Side-chain changes in a helical minibinder for a rust fungus t-SNARE domain

A helical surface that interleaves nonpolar side chains with charged and polar ones poses a chemical problem: a partner must cover the former without stranding the latter away from water. The target here was such a surface, on the t-SNARE coiled-coil homology domain-containing protein of Austropuccinia psidii MF-1, and the binder was an 88-residue design with two helices joined by a loop. All structures and binding effects were model predictions, and experiments might show otherwise.

Target sequence: MSQYSEKTQKTFAELVESHERMKKLTASIDKIVKNLQEGHAQLSKGSEETNQRLDIVFEEQHHIRRDKDCLNQYIKKLFSVYHNMKPQP

Starting binder sequence: SSEMIKILKELLKAAKKYLKVLKKQKKTAKKEFKKNPDIISPEEQAELLKLLKQAIKAAERAIEKIEELIEILEEEEEEEDDDDDDDD

Modelled complex:
């Protein structure tokens, strides 16, 4: 903590804030994508093209969740390094 | 700080992938809502697109801050080397 400049500390805090917002937004998006899945099931089977586009949206959401988890892992590692001027007394 | 820069570069990669898929999902969702306007309520359609727009902006801000941190930390390493000239 104290080995980094005030500019670095501020920028790091802004990154963490943006990441927390991304997590919250991803969770909200996931909720609505689940409603898409239900709406898809209620439409008549429709064309093969429509089903494939919806499958793409669902696969995209899976990728978004994995990328969010990957970001979270790197943020945790970054946080540990940033504060690991300790072990600390 | 060299380790932190390496982690930041990996984080940048992951953030760019996240952003790319969000943009694709927004585009795909818009096409689907046009073709199947009854798939979910108009309110949920608007909310999804709004949330995707907001997530894209948040990811873009995160990428900006990651790049800024890399620049700051690389500059600080350079200054450490330069600051410790033997003096006259």
């Amino acid at each position: 903590m104290s080995q980094y400049s005030e500019k670095t500390q501020k920028t790091f805090a802004e990154l963490v804030e943006s990441h927390e917002r991304m997590k919250k937004l991803t969770a909200s998006i996931d909720k609505i994508v689940k409603n898409l899945q239900e709406g898809h099931a209620q439409l008549s089977k429709g064309s093969e093209e429509t089903n494939q586009r919806l499958d793409i949206v669902f696969e995209e959401q899976h990728h978004i969740r994995r990328d969010k988890d990957c970001l979270n892992q790197y943020i945790k590692k970054l946080f540990s390094v940033y504060h690991n001027m300790k072990p600390q007394p | 700080s060299s380790e932190m820069i390496k982690i930041l570069k990996e984080l940048l990669k992951a953030a760019k992938k996240y952003l790319k898929v969000l943009k694709k999902q927004k585009k795909t969702a818009k096409k689907e809502f046009k073709k199947n306007p009854d798939i979910i309520s108009p309110e949920e359609q608007a909310e999804l697109l709004k949330l995707l727009k907001q997530a894209i902006k948040a990811a873009e801000r995160a990428i900006e801050k990651i790049e800024e941190l890399i620049e700051i930390l690389e500059e600080e390493e350079e200054e450490e080397d330069d600051d410790d000239d033997d003096d006259d």

All mutations were in the binder. Each mutant was built on, and compared with, the best design so far.

The mutant A14I/Q54V was expected to leave affinity intact. In the first helix, A14 had touched only target L71, whereas isoleucine also reached D67, C70 and Y74. In the second, valine lay against target L25 as glutamine had. The wider contact brought no evident benefit, and neither mutation was kept.

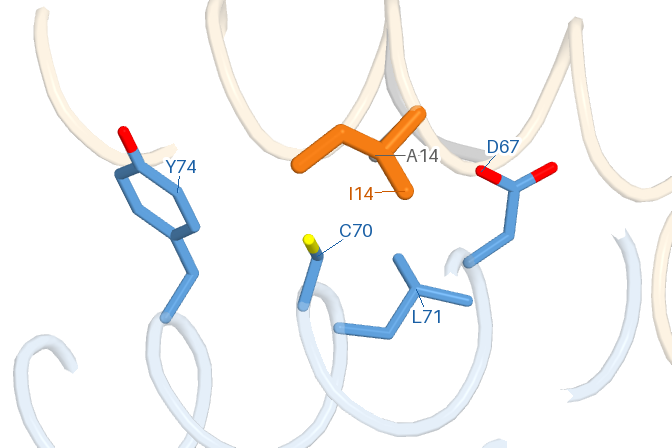
A14I beside target D67, C70, L71 and Y74, with the old side chain gray, the new one orange and target residues blue. Here and below, any dashes link polar atoms that lie close in one sampled model; some don't hold up in repeat predictions, and the text doesn't count them.

L11Y/A14V probably left the binder holding the target more tightly, by prediction. Tyrosine retained the leucine's contacts with target L71, Y74 and I75, reached L15 and hydrogen-bonded to H19. Valine extended position 14 from target L71 to D67 and C70. An aromatic ring with a polar tip plausibly suited a nonpolar pocket containing histidine, though the two effects were not separated. Both mutations were carried forward.

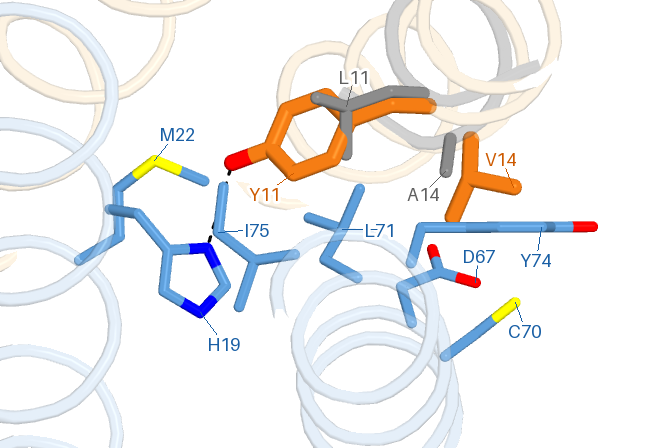
L11Y and A14V among target H19, D67, C70, L71, Y74 and I75.

With E10Q/E32L, the modelled complex seemed more tightly bound. Position 10 lost its charge but stayed against target Y74. Late in the first helix, E32 had formed a salt bridge with target R53 and touched L54; leucine gave up the bridge and lay against target L36 and L54. Covering these leucines may have been worth more than the ion pair. Both mutations were retained.

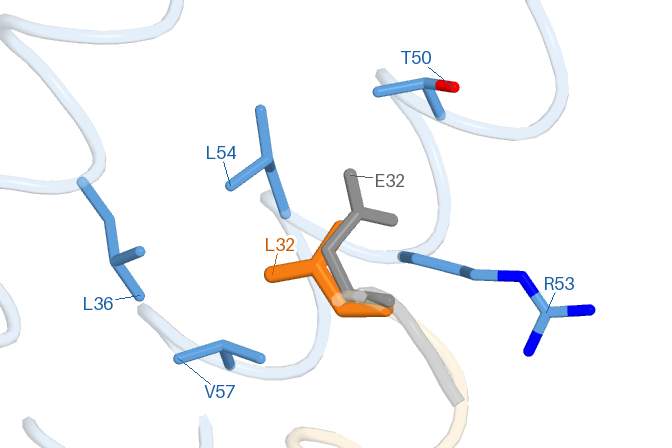
E32L near target L36, R53 and L54.

The L52I/L73F mutant was predicted to associate about as readily as the best design so far. Isoleucine preserved the contact with target I29, and phenylalanine added target T8 to the existing Y4 contact. Binder M4, however, lost target Y4 and F12 while gaining V81, suggesting that packing had merely been redistributed. The pair was dropped.

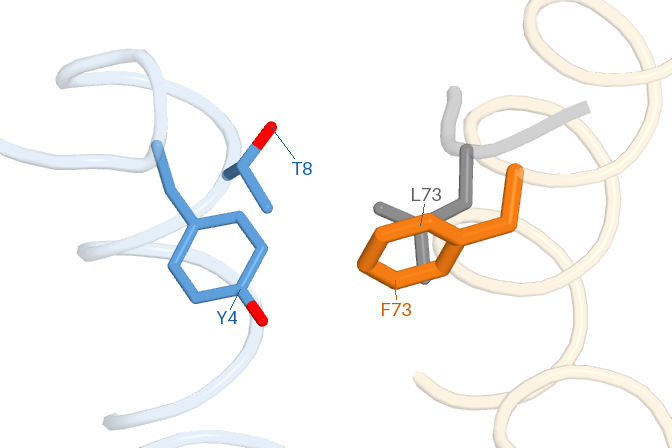
L73F beside target Y4 and T8.

For L52V/L69H, predicted binding deteriorated. Valine still met target I29. In the second helix, L69 had nestled among target T8, T11, F12 and L15, and histidine no longer reached L15. A polar ring may have fitted this partly nonpolar patch poorly, although the smaller valine could have contributed. Neither was kept.

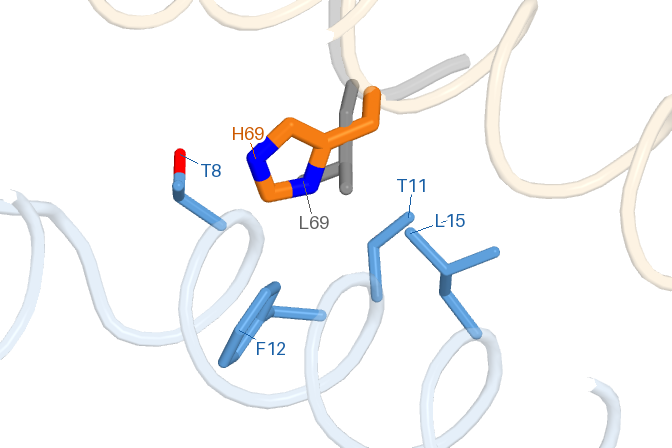
L69H with target T8, T11, F12 and L15.

L22Y/L48A was expected to lower affinity. Tyrosine kept the leucine's contact with target I64, added I29 and hydrogen-bonded to T26. Alanine in the second helix still touched target I32 but lost I29. Binder Y11 and V14 also lost target I75 and Y74, respectively, so the larger ring may have disturbed the seating of the first helix. The mutant was set aside.

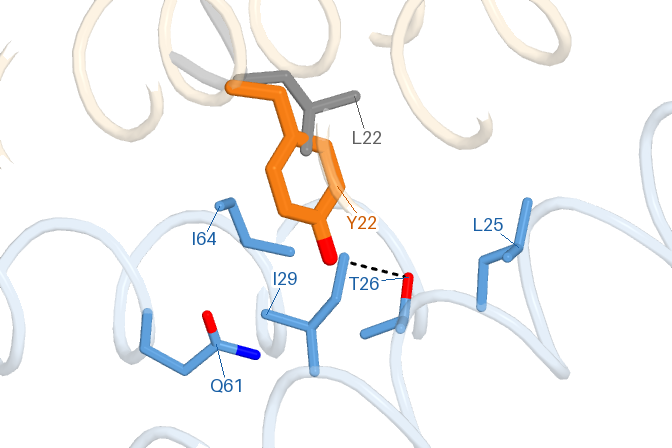
L22Y near target T26, I29 and I64.

Y18P/E76D probably left the binder holding the target far less tightly, according to the prediction. Y18 had spanned target M22, I64, D67 and L71, hydrogen-bonding to T26 and the M22 backbone; proline touched only D67. Proline also lacks the amide hydrogen that a helix needs. The shorter D76 lost the hydrogen bond to target S5. Removing the central tyrosine was the likelier main cause, and both mutations were discarded.

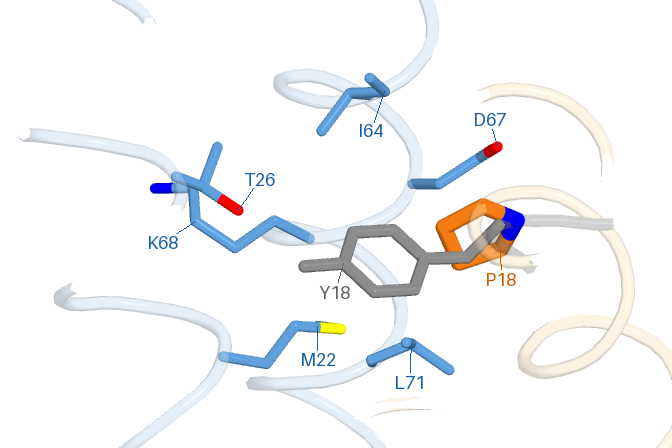
Y18P among target M22, T26, I64, D67 and L71.

With Y11F/L69A, the computed complex seemed more loosely bound. Phenylalanine kept the tyrosine's nonpolar contacts but had no hydroxyl for target H19. Alanine only grazed target T11, giving up the leucine's contacts with T8, F12 and L15. Either loss could have explained the result, and neither mutation was adopted.

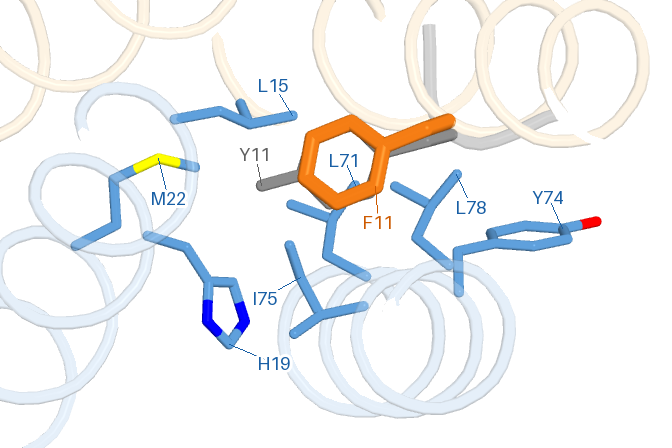
Y11F with target L15, H19, L71, Y74 and I75.

The V14W/Q25R mutant was predicted to associate far less readily than the best design so far. Tryptophan touched the same target residues as valine: D67, C70, L71 and Y74. Arginine exchanged the glutamine's hydrogen bond to target Q61 for a salt bridge with E60. These contacts did not explain so large a decline; crowding by the indole or partial burial of the new charge were possibilities. The pair was rejected.

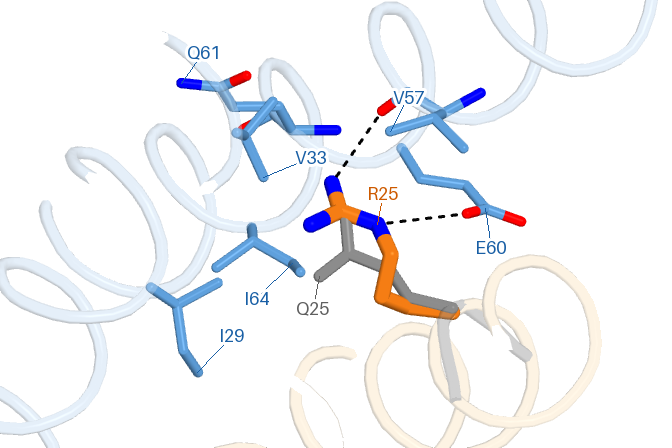
Q25R near target V57, E60, Q61 and I64.

For T28S/N36D, predicted binding improved. Serine kept the threonine's hydrogen bond to target E60 but shed its contacts with I56 and V57. In the loop, aspartate stayed against target T50 without the asparagine's hydrogen bond, and binder K35 came to rest on target R53. The contacts offered no clear explanation, although a negative charge near that arginine may have helped. Both mutations were carried forward.

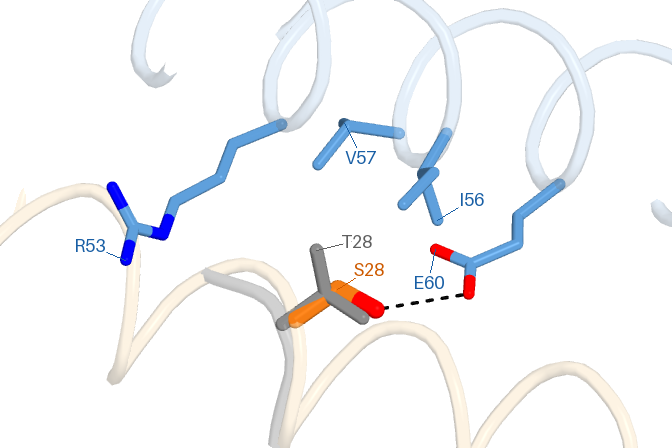
T28S beside target I56, V57 and E60.

A15V/D85A was expected to leave affinity about the same. A15 had only brushed target L71, while valine packed against it and M22. Position 85, in the acidic tail, made no lasting target contact in either form. Extra bulk at position 15 appeared tolerated but unrewarded, and the pair was not kept.

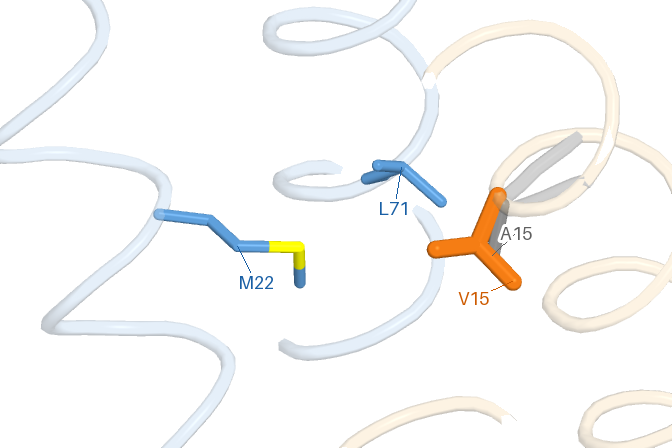
A15V with target M22 and L71.

L51D/I72L probably left the binder holding the target just as tightly, by prediction. L51 had rested on target S28 and I29; aspartate hydrogen-bonded to that serine and touched L25 and I29. Position 72 remained against target K7. The new hydrogen bond may have offset the lost nonpolar character. The best design so far stood.

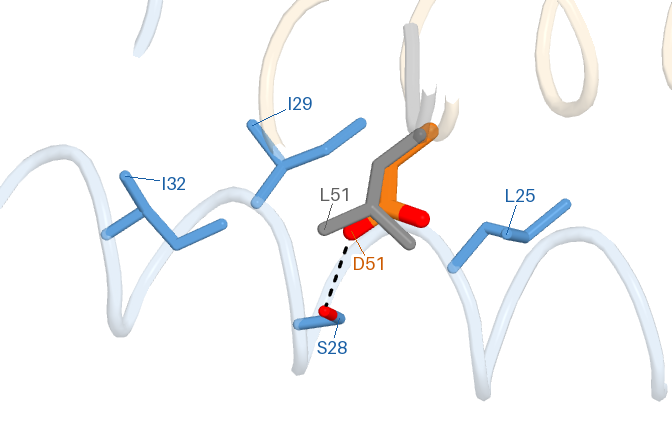
L51D near target L25, S28 and I29.

With the reversions Y11L/D36N, the modelled complex seemed more loosely bound. Leucine lost the tyrosine's contact with target L15 and its hydrogen bond to H19. Asparagine regained a hydrogen bond to target T50, while binder K35 lost a salt bridge with target E49. The result again pointed to tyrosine at position 11, without excluding a role for the loop charge. Y11 and D36 were retained.

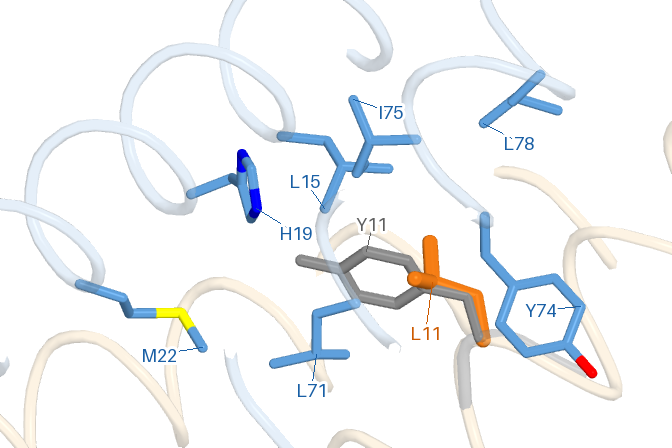
Y11L among target L15, H19, L71, Y74 and I75.

The Q25Y/L51Q mutant was predicted to associate about as readily as the best design so far. Tyrosine kept the hydrogen bond to target Q61 and reached I29, but lost the bond to the V57 backbone. Glutamine at position 51 traded target S28 for L25. Position 25 therefore seemed to have room for a large neutral residue, and position 51 again accepted a polar one. Neither was adopted.

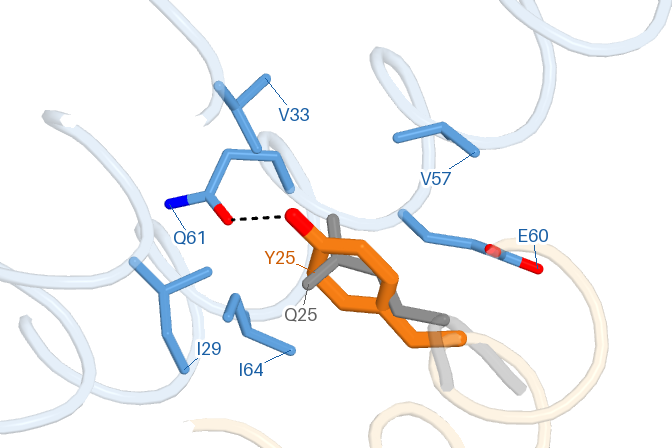
Q25Y with target I29, V57, Q61 and I64.

For L8M/A29K, predicted binding deteriorated. Methionine met target L78 as leucine had, and lysine pressed on target V57, which alanine had hardly reached. Binder L32 and F33 both lost target L36, and binder Y18 lost its hydrogen bond to the target M22 backbone. A long, charged side chain facing valine may have displaced its neighbours. The mutant was discarded.

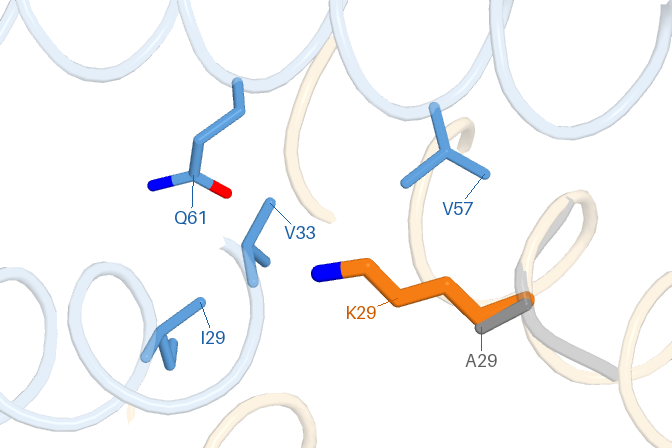
A29K near target I29, V33, V57 and Q61.

L22I/I72V was expected to leave affinity essentially unchanged. Isoleucine preserved the contact with target I64, and valine the contact with target K7. Although binder Y18 lost its hydrogen bond to the target M22 backbone, both positions appeared to accept a similar aliphatic residue. Neither mutation was kept.

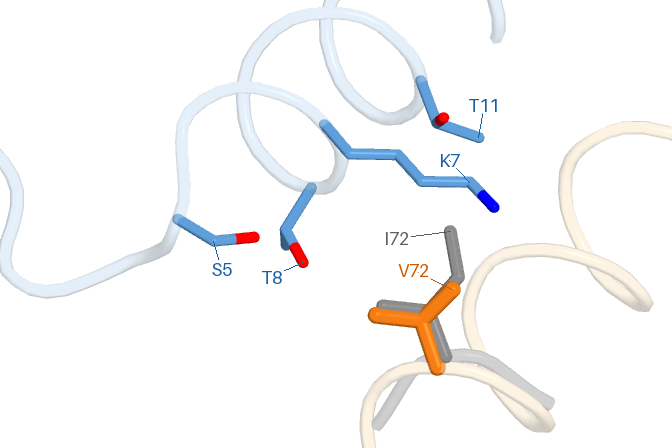
I72V beside target K7, T8 and T11.

The best design overall carried E10Q, L11Y, A14V, T28S, E32L and N36D. It was predicted to bind far better than the starting design, with a confidently modelled interface.

Final binder sequence: SSEMIKILKQYLKVAKKYLKVLKKQKKSAKKLFKKDPDIISPEEQAELLKLLKQAIKAAERAIEKIEELIEILEEEEEEEDDDDDDDD

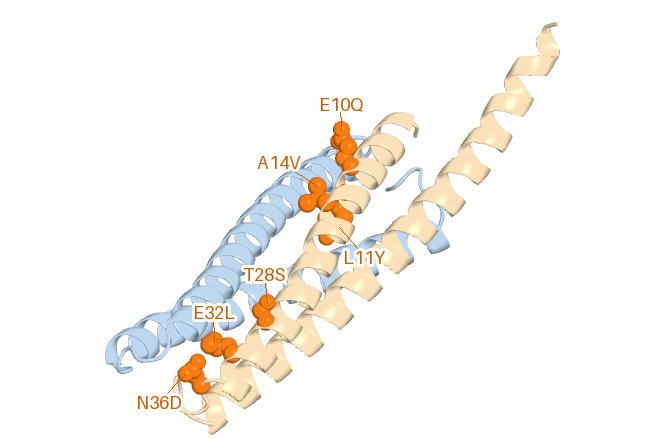
The final complex, with the target pale blue, the binder pale orange and side chains that differ from the start as orange spheres.

Because mutations came in pairs, preferences at single positions remained inferences. The predictions favored tyrosines at binder positions 11 and 18, covering nonpolar target residues around L71 and hydrogen-bonding to H19 and T26, respectively. They also favored a modest branched residue at 14 and an aliphatic one at 22, with leucine at 32 against target L36 and L54, at 48 against target I29 and I32, and at 69 against target F12 and L15. The preferred polar residues were glutamine at 10, serine at 28 facing target E60, aspartate at 36, and a neutral hydrogen-bonding residue at 25 facing target Q61. Binder positions 51 and 72 were permissive.

The predictions disfavored mutants carrying proline at 18, tryptophan at 14, tyrosine at 22, a positive charge at 25 or 29, alanine at 48 or 69, or histidine at 69, along with those lacking the hydroxyl at 11. Overall, they favored well-fitted nonpolar packing with suitably placed hydrogen bonds over added bulk alone.